The target was an iron dependent repressor metal binding and dimerisation domain-containing protein from Coriobacteriia, with the sequence: MTKALSNLAAAGLVRMSGHDVLLTAEGERAASATLERHRLFERLLVEAGVDARTASAEACRMEHCLSEDSFRRLADRLAPETGAA

The starting design was an 80-residue minibinder: SSEVRIRITITEDENGNPTITVDDPEKKAIALFHLKNLVREYLERNADAGGGDEAEEEIRFMRKLYRAAERLLEEVEAAQ

A model of the two together, with the target as the first chain:
């Protein structure tokens, strides 16, 4: 277990201390940004008819495909229109 | 330290099953999402590792950890 946990280290976004995974403030912001992307892509895939498990797995692969500017423009386009339907 | 925001504690019970604790319940979903991604990345890098019995046991534990994080995240999101 300890060896496996030490292998989880990411580039400065987490620290490993014994059995603990320590999320820094910068790591928390990065995780939140990634989660926003995951939720958007997963929602789009489910709305397109993809089953929930496949949508989640594919959203996970898609989280880092777009530049931040491109993602922001996409999210802004979709967020203002969610209430129009 | 002063730069740590969220502590995720991972322990193993008598049966080798992981238990995940997040010290900030308001940030539990974000913490679990990050943990799940870290474990997935590990599993993808080590899918073909032929390191003997110790390496296989490590991969087995990490798969259990991935599923535990996934289930707990689903529970947190369902409660929101």
């Amino acid at each position: 277990m300890t060896k496996a946990l030490s292998n989880l280290a990411a580039a400065g976004l987490v620290r490993m201390s014994g059995h603990d995974v320590l999320l820094t403030a910068e790591g928390e912001r990065a995780a939140s940004a990634t989660l926003e992307r995951h939720r958007l892509f997963e929602r789009l895939l489910v709305e397109a008819g993809v089953d929930a498990r496949t949508a989640s797995a594919e959203a996970c692969r898609m989280e880092h495909c777009l530049s931040e500017d491109s993602f922001r423009r996409l999210a802004d386009r979709l967020a203002p229109e969610t209430g129009a339907a | 330290s002063s730069e740590v925001r969220i502590r995720i504690t991972i322990t193993e019970d008598e049966n080798g099953n992981p238990t995940i604790t997040v010290d900030d319940p308001e940030k539990k979903a974000i913490a679990l999402f990050h943990l799940k991604n870290l474990v997935r990345e590990y599993l993808e890098r080590n899918a073909d590792a032929g390191g003997g019995d110790e390496a296989e046991e490590e991969i087995r534990f990490m798969r259990k950890l991935y599923r535990a994080a996934e289930r707990l995240l689903e529970e947190v999101e369902a409660a929101q």

The site combined a strand edge with a helical surface. The binder's first strand ran along target residues H19 to A25, held by backbone hydrogen bonds. Its first helix lay against target L8, L23, A31, T34 and L35, and its second reached target A4, N7 and R39. All structures and outcomes described here were computed, and none was measured in an assay.

Step 1 evaluated I30F, which suggested unchanged predicted binding. In the binder's first helix, I30 had rested on target A31, S32 and L35. The ring kept A31 and S32 but exchanged L35 for target L23 and E28, so the extra bulk seemed merely to shift the contact. The starting design remained the running best.

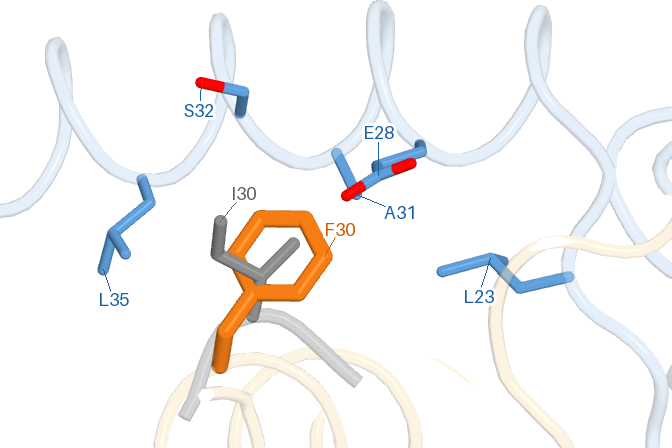
I30F beside target L23, E28, A31, S32 and L35, with the old side chain gray, the new one orange and target residues blue. Throughout, dashed lines are the polar contacts of just the one model drawn; the description keeps to bonds found in a majority of the models.

In step 2, predicted binding by the I10V, F33L, Y42A variant trailed that of the running best. Binder I10 had made a backbone hydrogen bond with target H19, F33 had covered target T34, L35, H38 and E63, and Y42 had touched target N7. Shrinking all three may have removed too much surface, but the variant could not be placed reliably enough to tell. It was dropped.

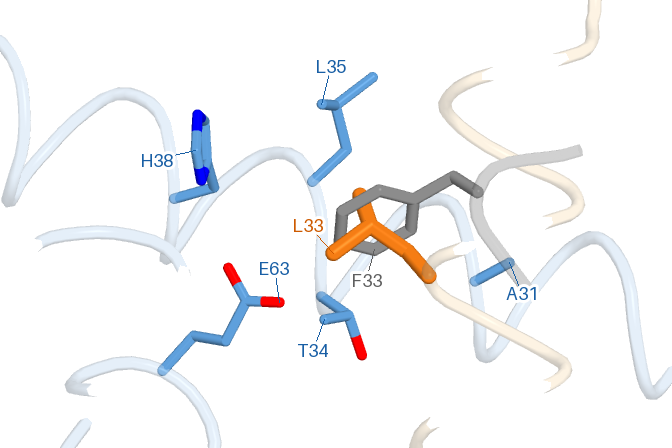
F33L with target A31, T34, L35, H38 and E63.

Step 3 paired I6V with R40L and gave no real change in predicted affinity. Binder I6, on the first strand, had bonded to the backbone of target L23 and leaned on L23 and E28, while helical R40 had touched target C60. The modelled complex was too uncertain to show what replaced these contacts, and neither mutation was kept.

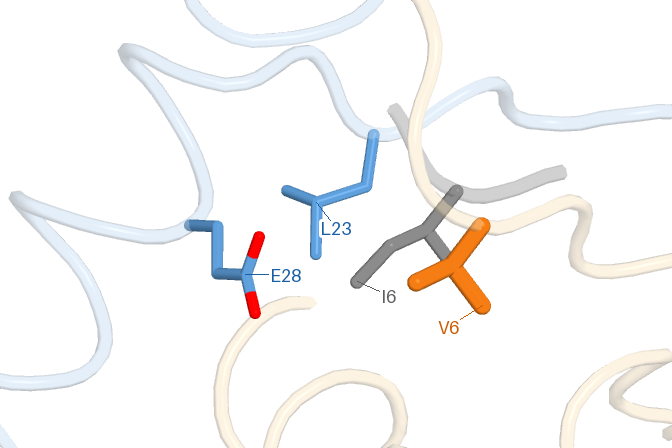
I6V with target L23 and E28.

Step 4 tested E3Q, and the resulting binder was predicted to bind about as tightly as the running best. E3, in the binder's opening loop, had held target A25 through its backbone, which glutamine could in principle also do. The variant's placement was too doubtful to confirm this, and E3 stayed.

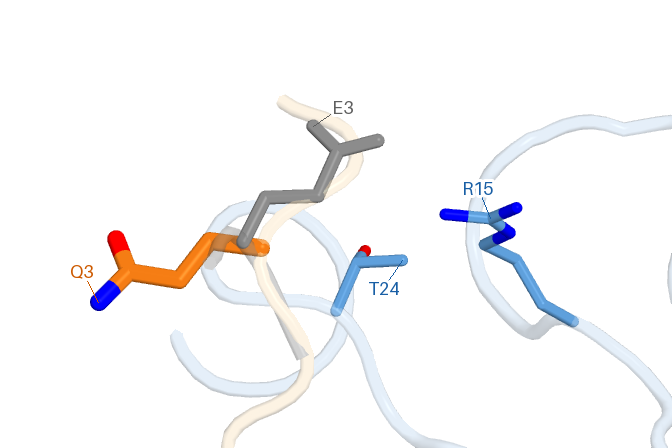
E3Q with target R15 and T24.

In step 5, R5F, E12V and F33M together appeared inconsequential for predicted binding. On the binder's strand, F5 only grazed target L22 and L23, losing arginine's backbone bond to L23 and its contacts with T24 and A25. M33 traded target H38 for A31, and position 12 stayed clear of the target. New hydrogen bonds from binder H34 and N37 to target G27 and T34 may have offset the losses. The set was not kept.

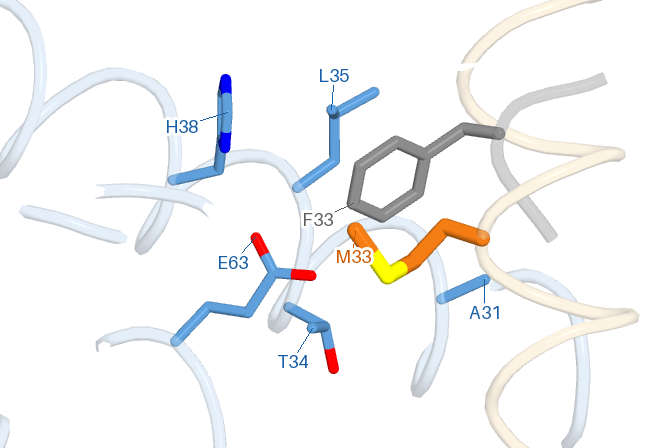
F33M with target A31, T34, L35, H38 and E63.

Step 6 combined R5Q, F33N and M62V, again suggesting unchanged predicted binding. Binder Q5 preserved arginine's contacts and added target E28. N33 covered less of the target than the ring had, but kept L35 and hydrogen-bonded to E63. In the second helix, V62 lost target L8 and only brushed A4. Polar gains may have balanced the reduced packing, and the running best stood.

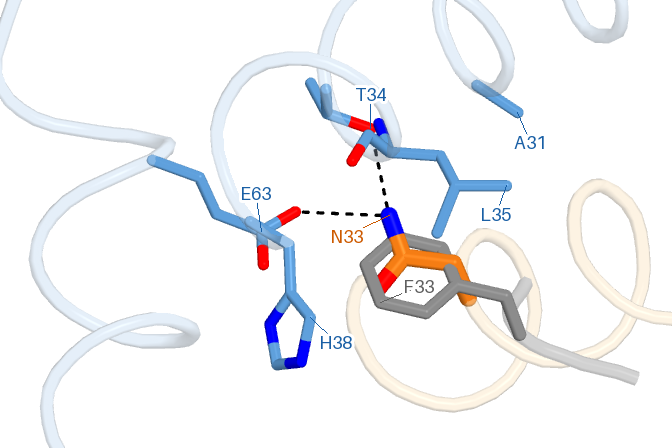
F33N with target A31, T34, L35, H38 and E63.

In step 7, predicted binding by the E3P, R5V variant resembled that of the running best. Both binder positions kept their backbone bonds, to target A25 and L23 respectively, and V5 lay against target T24, A25 and E28. Such bonds can survive very different side chains, which may explain the tolerance. Neither mutation was carried forward.

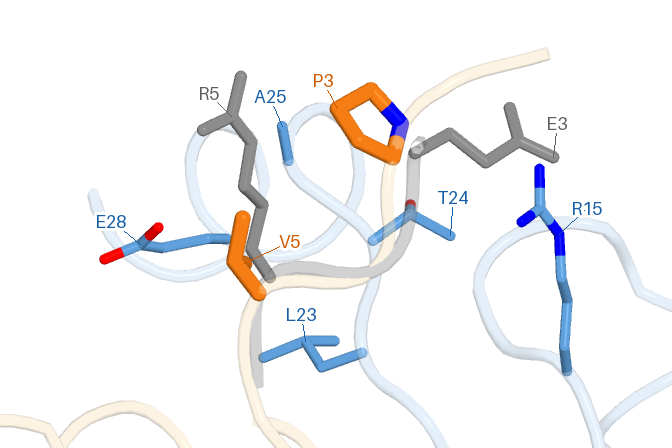
R5V and E3P with target R15, L23, T24, A25 and E28.

Step 8 introduced H34F and gave a large gain in predicted affinity. In the binder's first helix, H34 had sat against target L23 and A31. Phenylalanine kept both and also reached target V14. These side chains are all nonpolar, so the patch probably suited a hydrocarbon ring better than histidine, whose nitrogens are costly to bury without partners. The gain belonged to this mutation alone, and the variant became the running best.

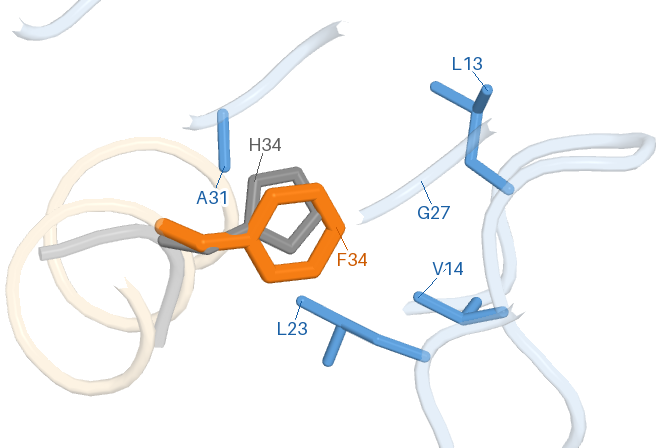
H34F with target L13, V14, L23, G27 and A31.

Step 9 evaluated S2N with E3P, and the result was predicted to be a tighter binder than the running best. Binder S2 had made only a backbone hydrogen bond to target R15. N2 kept it and added bonds to the target backbone at G12, A25 and E26 and to the T24 and E26 side chains. P3 turned a glancing contact into packing and a backbone bond with target A25. Asparagine's amide, which both donates and accepts hydrogen bonds, was the likelier contributor, though it was not tested alone. Both mutations were carried forward.

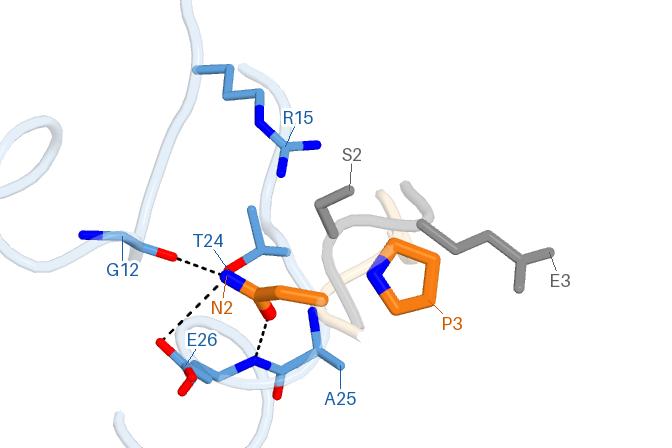
S2N and E3P with target G12, R15, T24, A25 and E26.

In step 10, E41L appeared detrimental to predicted binding. E41, in the binder's first helix, had rested on target A4, whereas leucine found no lasting contact. Binder N2 also lost its bond to the target E26 side chain. The added hydrophobic surface apparently had nothing to bury itself against, and E41 was retained.

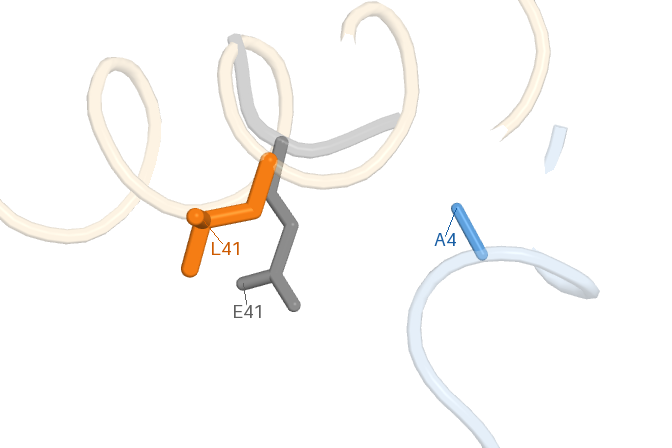
E41L with target A4.

Step 11 brought together P3E, Y42I and R45E, and suggested better predicted binding. Restoring binder E3 preserved the backbone bond to target A25. I42 settled against target T2, which tyrosine had only skimmed. R45 had made no stable contact, but E45 lay against target K3 and hydrogen-bonded to the backbone of K3 and A4. A carboxylate suits the exposed amides at the start of a helix, so it plausibly helped, although its share was not isolated. Despite a few lost contacts, including binder N2's bond to the target E26 side chain, this became the running best.

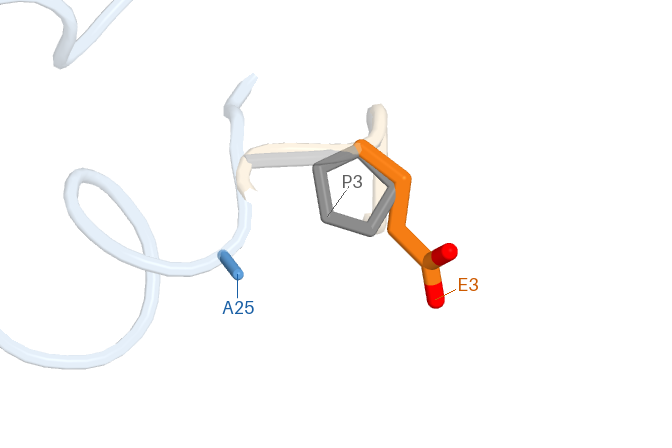
P3E with target A25.

In step 12, predicted binding by the E41D, I42V, E45K variant fell behind that of the running best. Binder D41 lost an already faint contact with target A4, and V42 still touched target T2. K45 gave up both hydrogen bonds and scarcely reached target K3. Lysine cannot accept those bonds and brought a like charge near K3, making it the most probable cause. All three were discarded.

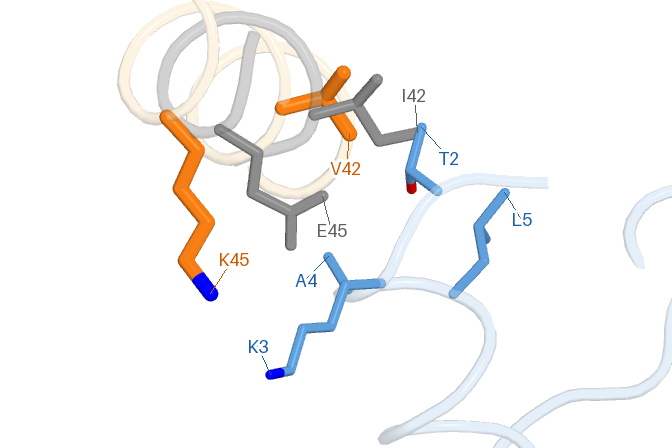
E45K and I42V with target T2, K3, A4 and L5.

Step 13 combined N2H, F33H and Q80A, with a loss in predicted affinity. Binder H2 made none of asparagine's hydrogen bonds and only brushed target R15 and T24. H33 kept the packing on target T34, L35 and H38 and added a bond to E63, while terminal residue 80 stayed away from the target. The contacts pointed to position 2 as the likely cost, and the variant was dropped.

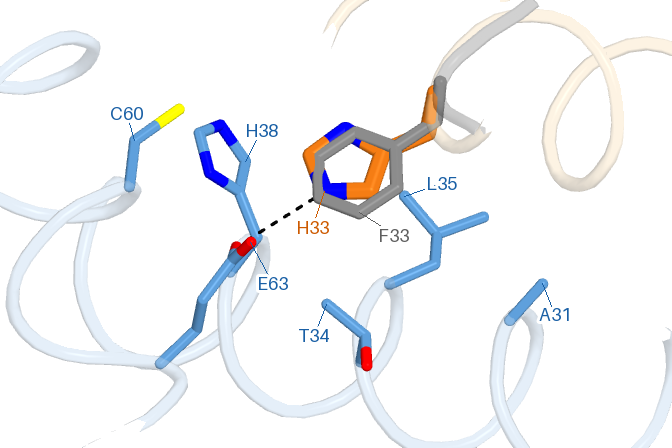
F33H with target A31, T34, L35, H38, C60 and E63.

Step 14 tested N2E with R7L, and the resulting binder was predicted to be far looser than the running best. Binder E2 had no sustained contact with the target, perhaps because a carboxylate cannot donate to backbone carbonyls and would be repelled by target E26. On the strand, L7 still lay on target D20 and L22 but lost arginine's salt bridge to D20. Either loss could have mattered, and neither mutation was kept.

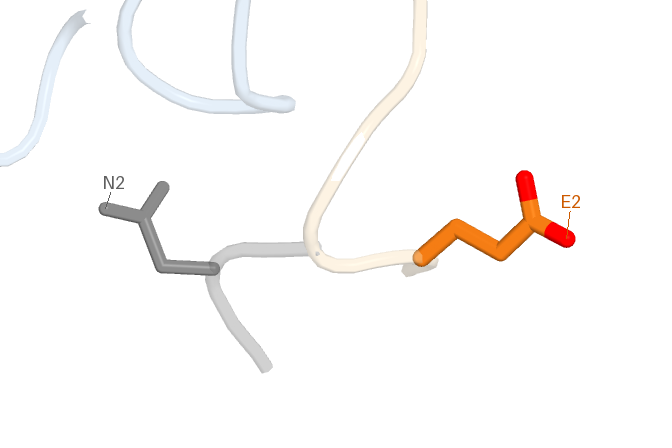
N2E, with the old binder laid onto the new pose and no target residue close enough to be drawn.

In step 15, R5F with I8A appeared strongly detrimental to predicted binding. Binder F5 touched only target T24, giving up the backbone bond to L23, contact with A25 and a salt bridge with E28. A8 kept its backbone bond to target V21, but binder N2 lost its bonds to target G12, R15 and T24. R5F had been tolerated in step 5, before N2 was present, so the damage may have come from dislodging N2, or from alanine weakening the strand. The pair was rejected.

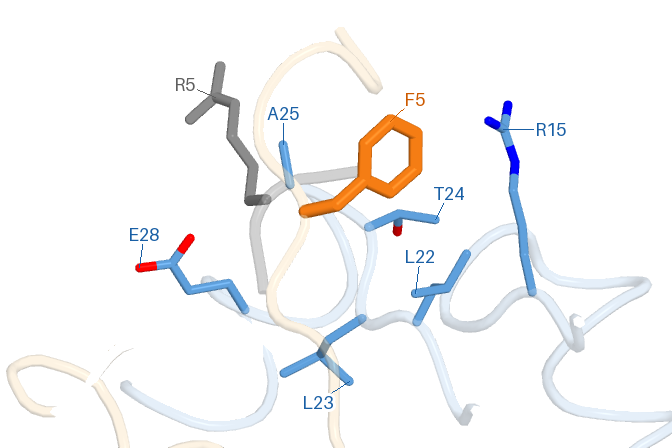
R5F with target R15, L22, L23, T24, A25 and E28.

Step 16 evaluated N15D, K36A and E74K, which suggested unchanged predicted binding. These binder positions, in a loop and the two helices, had no persistent target contact before or after, consistent with the outcome. The running best stood.

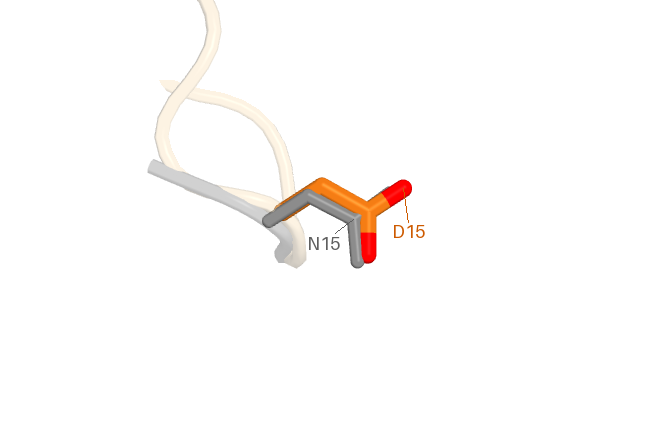
N15D, with no target residue close enough to be drawn.

In step 17, predicted binding by the E3L variant trailed that of the running best. Binder L3 kept the backbone bond to target A25, but neighbouring N2 lost its bonds to target T24 and the E26 backbone. Leucine seemed to act indirectly, by unsettling the loop, and it was not kept.

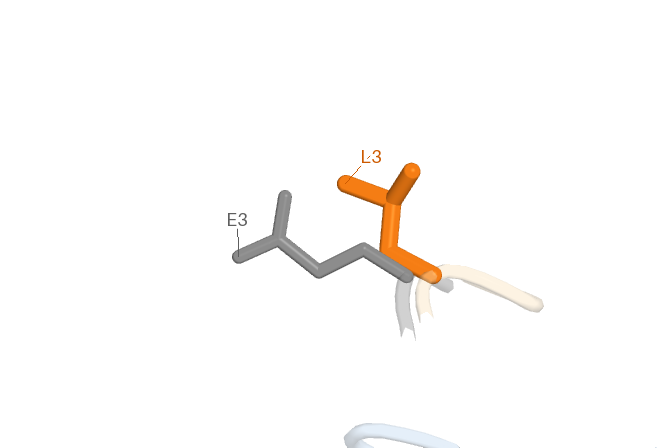
E3L, with no target residue close enough to be drawn.

The overall best was the design from step 11, which differed from the start by S2N, H34F, Y42I and R45E. It was predicted to bind far better than the starting design, with a confidently modelled interface. Its sequence was: SNEVRIRITITEDENGNPTITVDDPEKKAIALFFLKNLVREILEENADAGGGDEAEEEIRFMRKLYRAAERLLEEVEAAQ

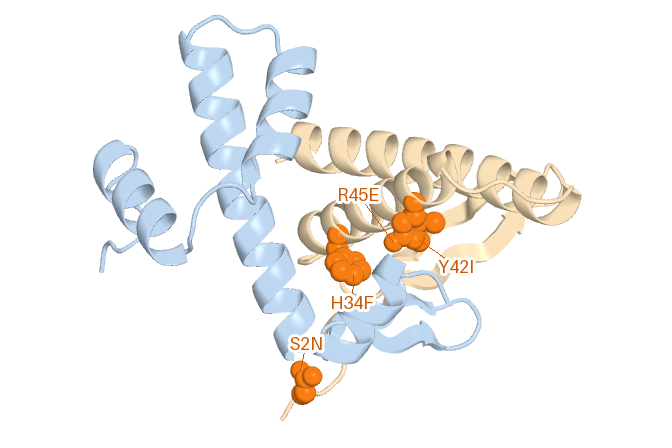
The final complex, with the target pale blue, the binder pale orange and side chains that differ from the start as orange spheres.

The predictions favored a binder that paired its strand with target H19 to A25 and placed a nonpolar ring at position 34, against target L8, V14, L23 and A31. That ring was the only gain traced to a single mutation. Combined mutations supported a small amide at binder position 2, bonding to target G12, T24 and E26, and an acid at 45, meeting the backbone of target K3 and A4, with isoleucine at 42 on target T2. Binder R5 and R7 formed salt bridges with target E28 and D20, although glutamine and valine were tolerated at position 5 early on.

The predictions disfavored leucine at binder positions 3 and 41, and variants with histidine or glutamate at 2, lysine at 45, or phenylalanine at 5 together with alanine at 8. Extra bulk at 30 brought nothing, and position 33 accepted methionine or asparagine within combinations. Above all, they favored nonpolar bulk on the patch around target L23 and hydrogen-bonding side chains where the target's backbone lay exposed.